# Fitting a minibinder to a DUF2059 domain-containing protein

The surface this binder covers is mostly helical, with oily side chains set among polar and charged ones. It belongs to a DUF2059 domain-containing protein from the Rhizobium/Agrobacterium group. Every structure and binding verdict here comes from computation, not experiment.

Target sequence: MLIKTVRKMFSRKTAGAAMIGFMANSAVAGPVETAFFNATVQYVALKRGSVECGKPDGEHIAYKQRVLGMLGRLPNANLIVADREMERAFEREVTKYNPTCSDALLARYQSTLASGVEQSMGALTEAVLKELYR

Starting binder: SLETAFMYDLALARADLQIEVAADPTPETERRVVKKLRSWLRSWFRKHGVDYSEEEFEELFRLIKEELLRRLRAAEEMRRRAAQ

In silico complex, binder last:
């Protein structure tokens, strides 16, 4: 619904390319892609915490493996593209924001550790299972 | 693509608004974050040169507002259960 509306509004400006290339063809970018964007926001919070605030690298490394592992259950998911999109999201945020360990970044990191990781994985898992067994 | 940028930026804005509500979970804070979401959407469209009618804008805002509210209600339930 949301992605369908977004595509309708934006199609007047583009040739109608797929939103993200990690899901093969004709599949409307639906619940799986939405869950992936949410998970990517959490991944970037963890990685920025590591790079900018000295937090352990293991958190974002392990989380990315969980996300890609779940997507990999879909036979039509391109994990190379998904991995690349997660890293490009990190690069985009670093370019957009001053790469300094701020109180706002620390709050986002803590919120991600406290609940964001598990909530986003839960949503991704639900979306993947619905796609597999629909 | 513009769609990809929108969907990521929306997820980021929504996460920030959820953090704001979690820090002060009151009806006033929820009304404030809903207003912030509308302003964010207009600002994003203006920044990226997206042409839209008011009807299209209001339909999209309704969908993203509904999703934000669903997430806020789920977070309330989690807090209520944790207090039991």
């Amino acid at each position: 619904m949301l992605i369908k509306t977004v595509r309708k509004m934006f199609s007047r400006k583009t040739a109608g390319a797929a939103m993200i290339g990690f899901m093969a063809n004709s599949a409307v970018a639906g619940p799986v892609e939405t869950a992936f964007f949410n998970a990517t926001v959490q991944y970037v919070a963890l990685k920025r915490g590591s790079v900018e605030c000295g937090k352990p690298d293991g958190e974002h490394i392990a989380y990315k493996q969980r996300v890609l592992g779940m997507l990999g259950r879909l036979p039509n998911a391109n994990l190379i593209v998904a991995d690349r999109e997660m890293e490009r999201a990190f690069e985009r945020e670093v370019t957009k924001y001053n790469p300094t360990c701020s109180d706002a970044l620390l709050a986002r990191y803590q919120s991600t550790l406290a609940s964001g990781v598990e909530q986003s994985m839960g949503a991704l898992t639900e979306a993947v299972l619905k796609e597999l067994y629909r | 693509s513009l769609e990809t940028a929108f969907m990521y930026d929306l997820a980021l804005a929504r996460a920030d608004l959820q953090i704001e509500v979690a820090a002060d979970p009151t009806p006033e804070t929820e009304r404030r974050v809903v207003k912030k979401l509308r302003s964010w959407l207009r600002s994003w469209f203006r920044k990226h040169g997206v042409d839209y009618s008011e009807e299209e804008f209001e339909e999209l805002f309704r969908l993203i507002k509904e999703e934000l509210l669903r997430r806020l209600r789920a977070a309330e339930e989690m807090r209520r259960r944790a207090a039991q």

The binder has 84 residues in three helices. Each mutant is compared with the parent sequence, meaning the best design so far. Residues belong to the binder unless labelled as the target's.

## V to I at position 50

Q: Does V to I at position 50 favour or disfavour binding?

A: It is predicted to do neither. Both side chains rest against target F10 from a binder loop, and the extra carbon finds no new partner. V50 stays.

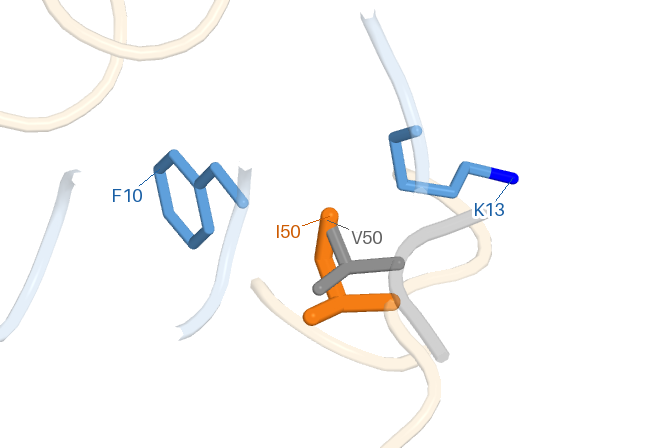
V to I at position 50 beside target F10 and K13, with the old side chain gray, the new one orange and target residues blue. Each close-up shows one of several predicted models, with close polar atoms joined by dashes; the description keeps to bonds found in a majority of the models.

## A to D at position 5

Q: Is there any binding penalty from A to D at position 5?

A: None; it brings a large predicted bonus. In helix 1, A5 has no stable partner, whereas D5 forms salt bridges with target R88 and R92. Nearby, T4 gains a hydrogen bond to target R88 and D9 a salt bridge to target R92, although E3 and I19 lose some packing. A negative charge probably anchors this positive patch. This mutant becomes the parent sequence.

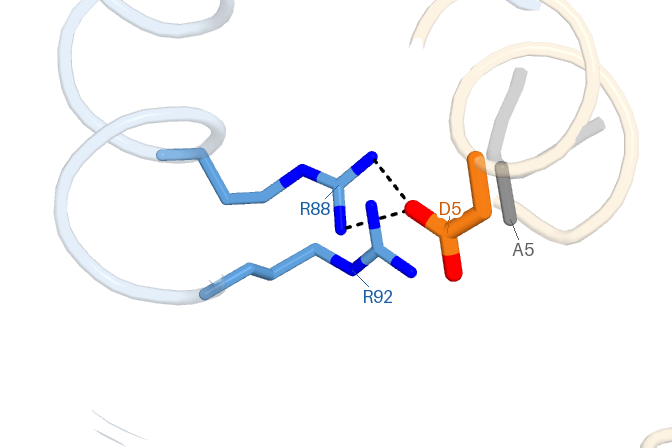
A to D at position 5, with target R88 and R92.

## D to F at position 5, D to T at position 9, Y to K at position 52

Q: Is binding worse or better with F5, T9 and K52 together?

A: Far worse in the model, which cannot place the binder reliably. The swaps remove acids that pair with target R88 and R92, plus a loop tyrosine that grazes target M9. Lost charge pairing is a plausible cause, but no swap is isolated. All are dropped.

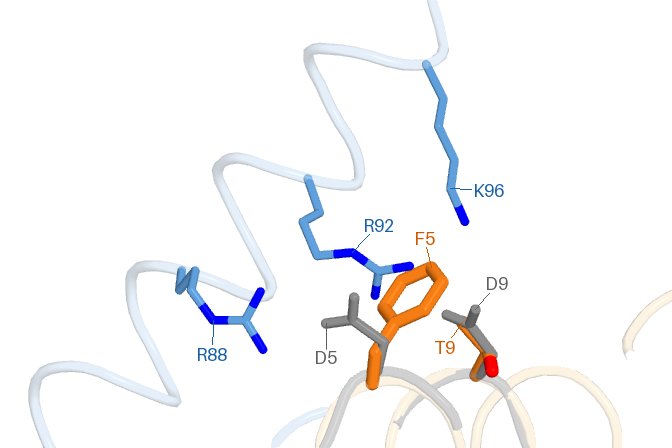
D to F at position 5 and D to T at position 9, laid onto the parent's pose, with target R88, R92 and K96.

## R to F at position 14

Q: Would R to F at position 14 be worth keeping?

A: Not especially; predicted binding barely changes. The helix 1 arginine hydrogen-bonds to target N38, while phenylalanine finds no lasting contact. R71 bonds to that asparagine instead and I19 regains packing, which may compensate. R14 stays.

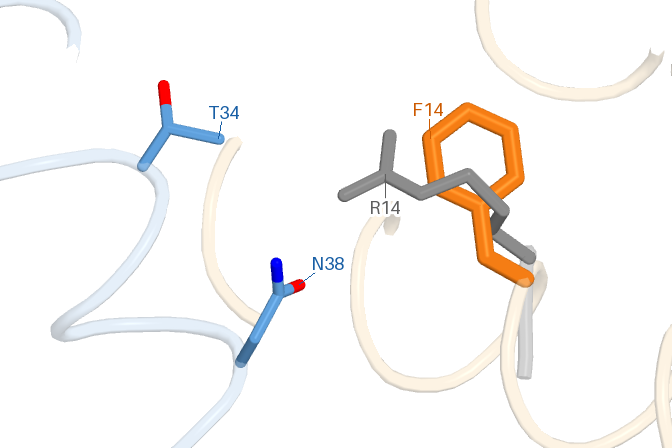
R to F at position 14, with target T34 and N38.

## R to Q at position 71

Q: Is R to Q at position 71 affinity-enhancing, affinity-reducing or affinity-neutral?

A: Affinity-enhancing, as modelled. Both residues only brush target N38 from helix 3, and glutamine also skims target Q119. The benefit may be indirect: E3, Y8 and E67 gain packing against target M19, F37 and T34 respectively, though R14 loses its hydrogen bond. Q71 joins D5 in the parent sequence.

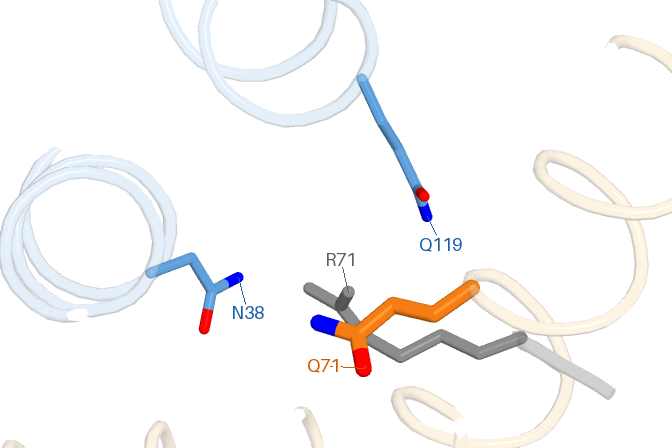
R to Q at position 71, with target N38 and Q119.

## D to N at position 9

Q: Is D to N at position 9 likely to improve, impair or maintain binding?

A: It is expected to impair binding. Asparagine has a similar shape but no charge, so the salt bridge to target R92 gives way to a faint contact with target K96. D5 also stops packing against target R92. The charge appears useful, and D9 stays.

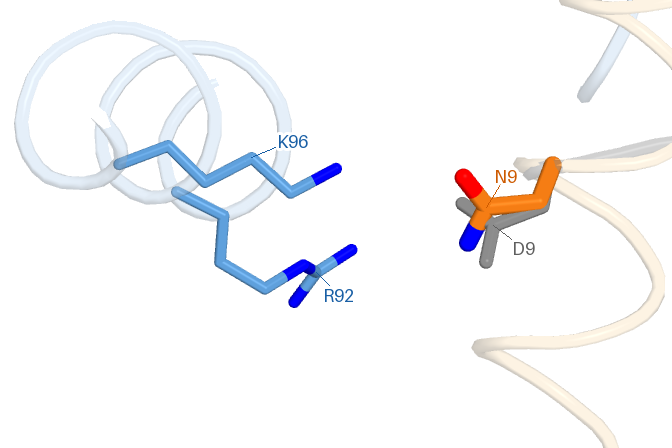
D to N at position 9, with target R92 and K96.

## D to Y at position 5, I to F at position 64, A to Y at position 74

Q: Do Y5, F64 and Y74 together favour or disfavour binding?

A: They disfavour it in the prediction. Y5 lies against target R92 but lacks the aspartate's salt bridges. In helix 3, F64 keeps the contact with target L2, and Y74 settles against target Q119. Lost charge pairing, including that of D16 with target R108, may outweigh the added ring contact, though the swaps cannot be judged separately. None is kept.

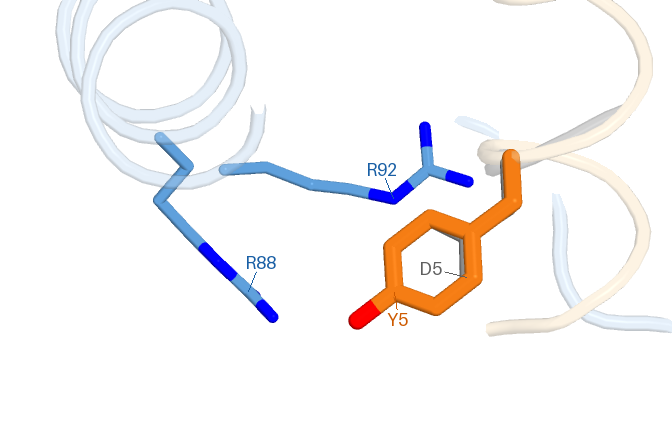
D to Y at position 5, with target R88 and R92.

## A to E at position 11

Q: Does A to E at position 11 carry any binding penalty?

A: None is predicted, and no bonus either. Glutamate keeps this helix 1 position against target F37 and N38 and adds a hydrogen bond to the latter. That gain may be cancelled as Y8 leaves target F37 and D16 loses its salt bridge. A11 stays.

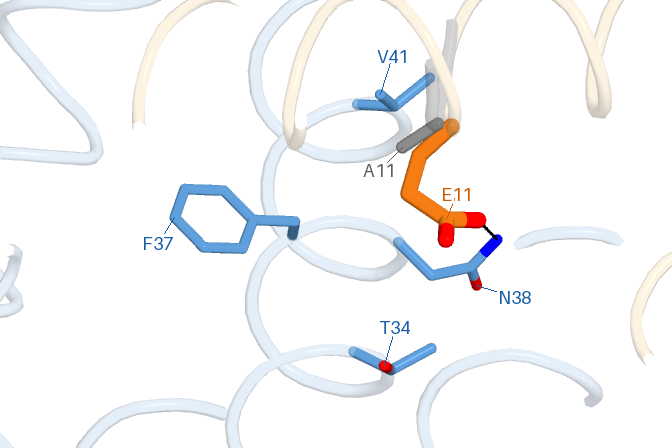
A to E at position 11, with target T34, F37, N38 and V41.

## M to A at position 78

Q: Is binding worse or better with M to A at position 78?

A: Neither; computed binding is about the same. Methionine reaches from helix 3 to target S115, E118 and Q119, and alanine holds none of them. Those contacts evidently contribute little. M78 stays.

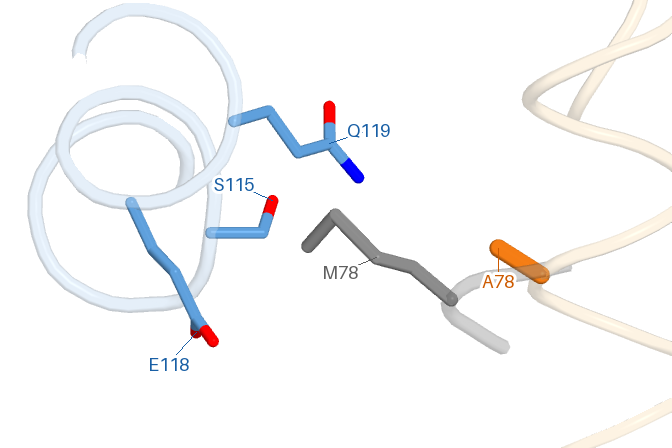
M to A at position 78, with target S115, E118 and Q119.

## D to E at position 9

Q: Would D to E at position 9 be worth adopting?

A: No, predicted binding declines. Glutamate still forms the salt bridge with target R92, so the contacts do not explain the drop. Perhaps the shorter aspartate positions its charge better. D9 stays.

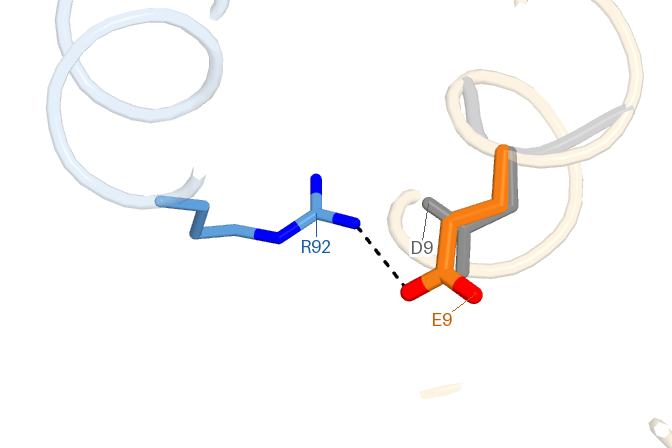
D to E at position 9, with target R92.

## T to S at position 4

Q: Does T to S at position 4 count as enhancing, reducing or neutral for affinity?

A: Neutral, in the model. In helix 1, threonine touches target F37 and E85. Serine keeps the first contact and trades the second for a hydrogen bond to target R88, so the methyl group seems dispensable. T4 stays.

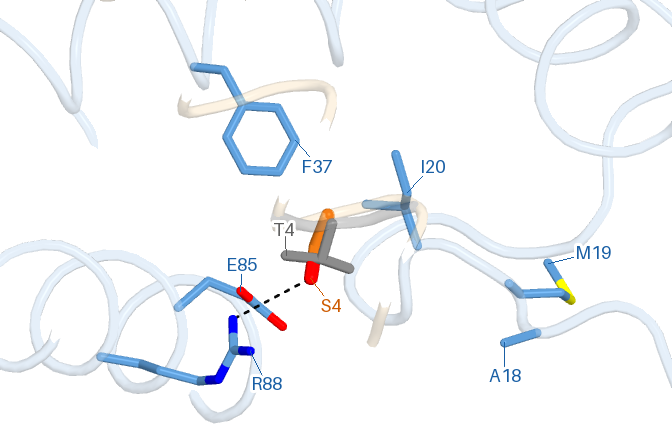
T to S at position 4, with target residues including F37, E85 and R88.

## A to L at position 11

Q: Should A to L at position 11 improve, impair or maintain binding?

A: It is predicted to impair binding. Leucine meets target F37 and N38 as alanine does, but contacts shift elsewhere: L2 leaves target F10, Y8 leaves target F37 and D16 loses its salt bridge. Since glutamate is tolerated, size alone is an unlikely cause; leucine may add bulk without a compensating hydrogen bond. A11 stays.

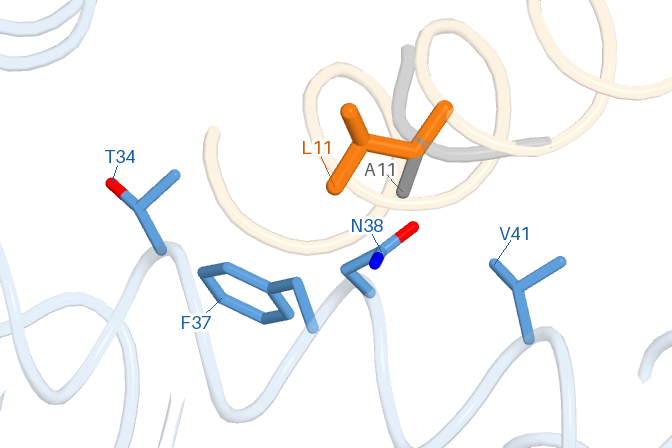
A to L at position 11, with target T34, F37, N38 and V41.

## Y to F at position 8, A to Q at position 11, L to M at position 12

Q: Do F8, Q11 and M12 together favour or disfavour binding?

A: They strongly disfavour modelled binding. F8 keeps most of the tyrosine's packing but cannot hydrogen-bond to target E93. Further along helix 1, Q11 retains alanine's partners, and M12 reaches beyond target V41 to target E93 and R108. The missing hydrogen bond is a suspect, though this mutant alone cannot establish that. None is kept.

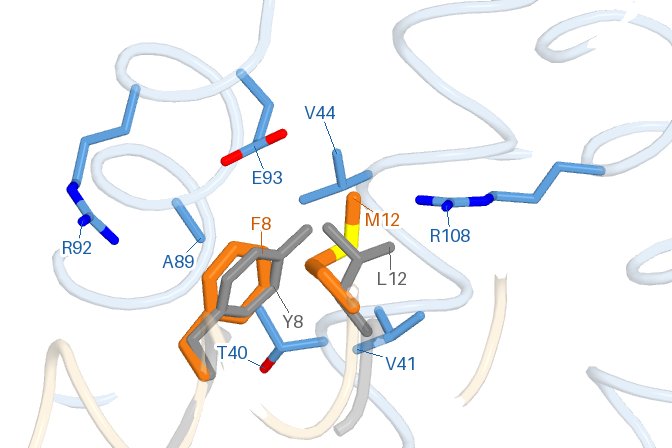
Y to F at position 8 and L to M at position 12, with target residues including V41, E93 and R108.

## Y to F at position 8

Q: Is there any binding penalty from Y to F at position 8 alone?

A: Yes, a large predicted one. The ring still nestles among target F37, T40, V41, V44, A89 and E93, but the hydrogen bond to target E93 disappears, and D9 now sits near that like charge. The hydroxyl appears crucial, and its loss could account for the previous result. Y8 stays.

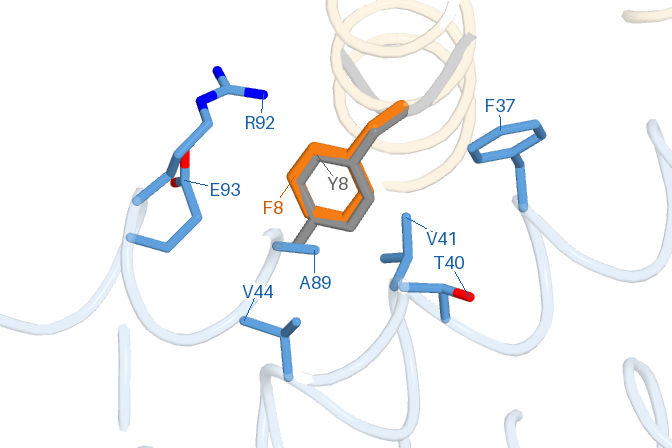
Y to F at position 8, with target residues including F37, V41, A89 and E93.

## D to P at position 9

Q: Is binding worse or better with D to P at position 9?

A: Far worse, as computed. The salt bridge to target R92 vanishes, and D5 loses its packing there. Proline also lacks a backbone amide hydrogen and may distort helix 1 beside Y8, which would explain why it costs more than asparagine. D9 stays.

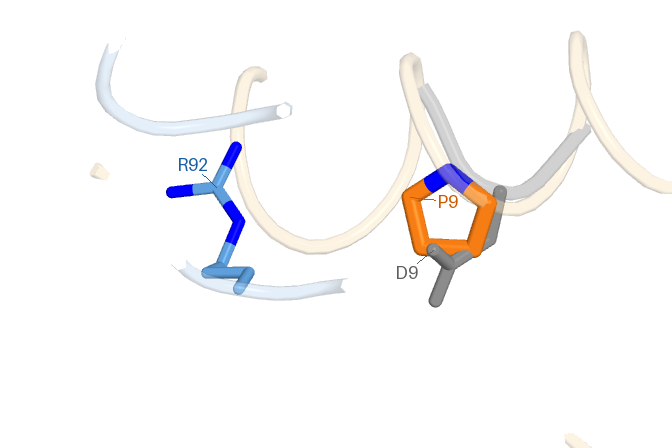
D to P at position 9, with target R92.

## F to V at position 6, A to H at position 15, L to M at position 63

Q: Would V6, H15 and M63 be worth keeping together?

A: Yes, predicted binding improves. In helix 1, A15 hardly reaches the target, whereas H15 lies against target V41 and R108 and hydrogen-bonds to target Q42. Binder V6 keeps target F10 but gives up target V6, and M63 in helix 3 still meets target M1. R14 and Q71 gain hydrogen bonds to target N38. Histidine's contacts are suggestive, but the credit belongs to the set, and all three enter the parent sequence.

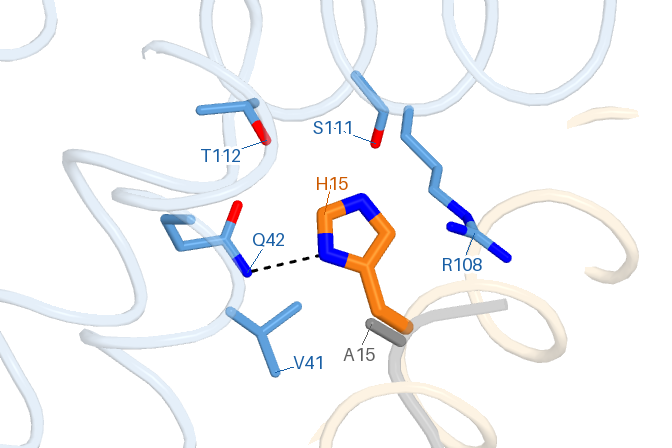
A to H at position 15, with target V41, Q42, R108, S111 and T112.

## V to T at position 6, A to L at position 11, A to S at position 74

Q: Is the combination of T6, L11 and S74 affinity-enhancing, affinity-reducing or affinity-neutral?

A: Strongly affinity-reducing, by prediction. The binder shifts, and the more polar T6 meets target M23 instead of target F10. L11 adds contact with target N38, while R14 and Q71 lose their hydrogen bonds to it. S74, like alanine, only skims target Q119. Leucine is unfavourable alone in an earlier parent and may contribute here. None is kept.

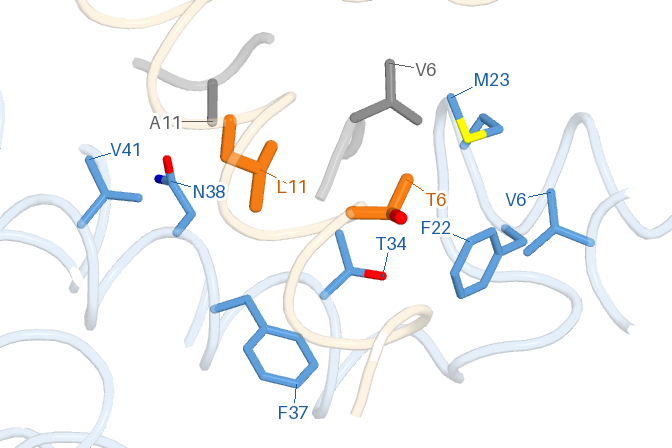
A to L at position 11 and V to T at position 6, with target residues including M23, F37 and N38.

## D to W at position 16

Q: Would you expect D to W at position 16 to improve, impair or maintain binding?

A: It is expected to maintain binding. This helix 1 position exchanges a salt bridge with target R108 for packing against target A104 and R108, while L12 and I19 lose touch with that arginine. The trade seems roughly even, so D16 stays.

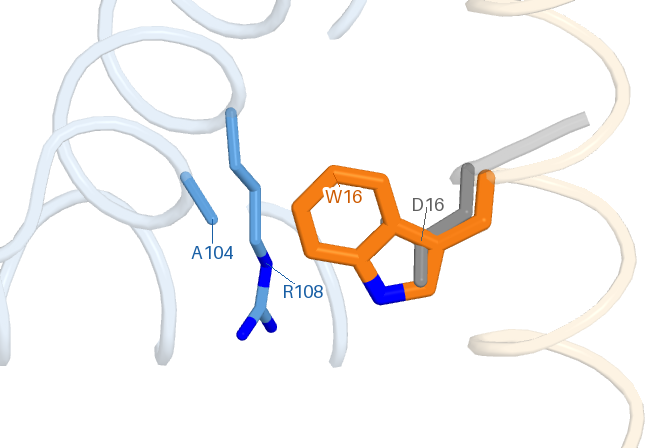
D to W at position 16, with target A104 and R108.

## Y to V at position 8

Q: Does Y to V at position 8 favour or disfavour binding?

A: It heavily disfavours predicted binding, and no dependable bound arrangement emerges. Valine has neither the ring that spans target T40, V41, V44 and A89 nor the hydroxyl that bonds to target E93, so it probably removes a central anchor. Y8 stays.

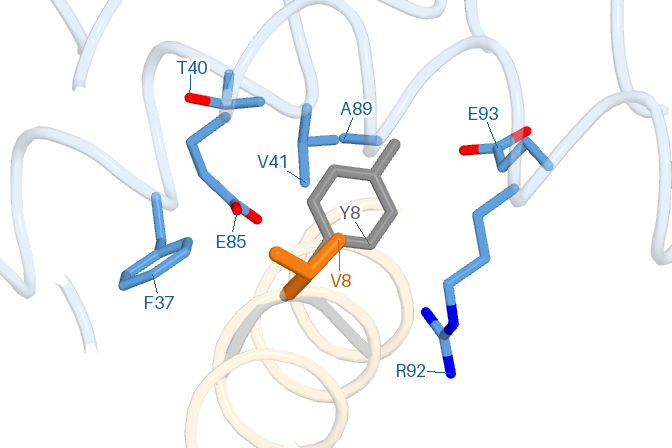
Y to V at position 8, laid onto the parent's pose, with target residues including T40, V41, A89 and E93.

## What this target wants from a binder

The best design carries D5, V6, H15, M63 and Q71. It is predicted to bind far better than the start, with a confidently modelled interface.

Final binder: SLETDVMYDLALARHDLQIEVAADPTPETERRVVKKLRSWLRSWFRKHGVDYSEEEFEELFRMIKEELLRQLRAAEEMRRRAAQ

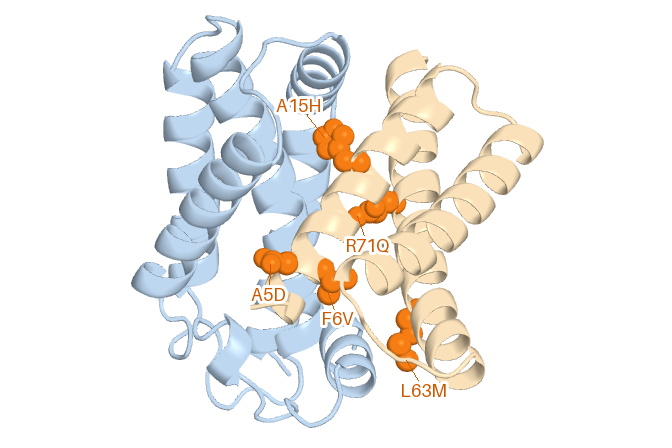
The final complex, with the target pale blue, the binder pale orange and side chains that differ from the start as orange spheres.

The predictions favour an interface led by helix 1. Position 8 calls for tyrosine, with its ring against the target's helices and its hydroxyl bonded to target E93. Positions 5 and 9 do best as aspartates facing the positive patch of target R88, R92 and K96. Q71 helps, as does H15 near target Q42 when accompanied by V6 and M63. Hydrophobic L2, V6, W44, F45 and V50 cover target F10, though most go untested.

The models tolerate S4, E11, F14, W16, I50 and A78 individually, without clear benefit. They argue against removing the hydroxyl or ring of Y8, giving up the charge of D5, placing leucine at position 11, or replacing D9, even with glutamate and especially with proline.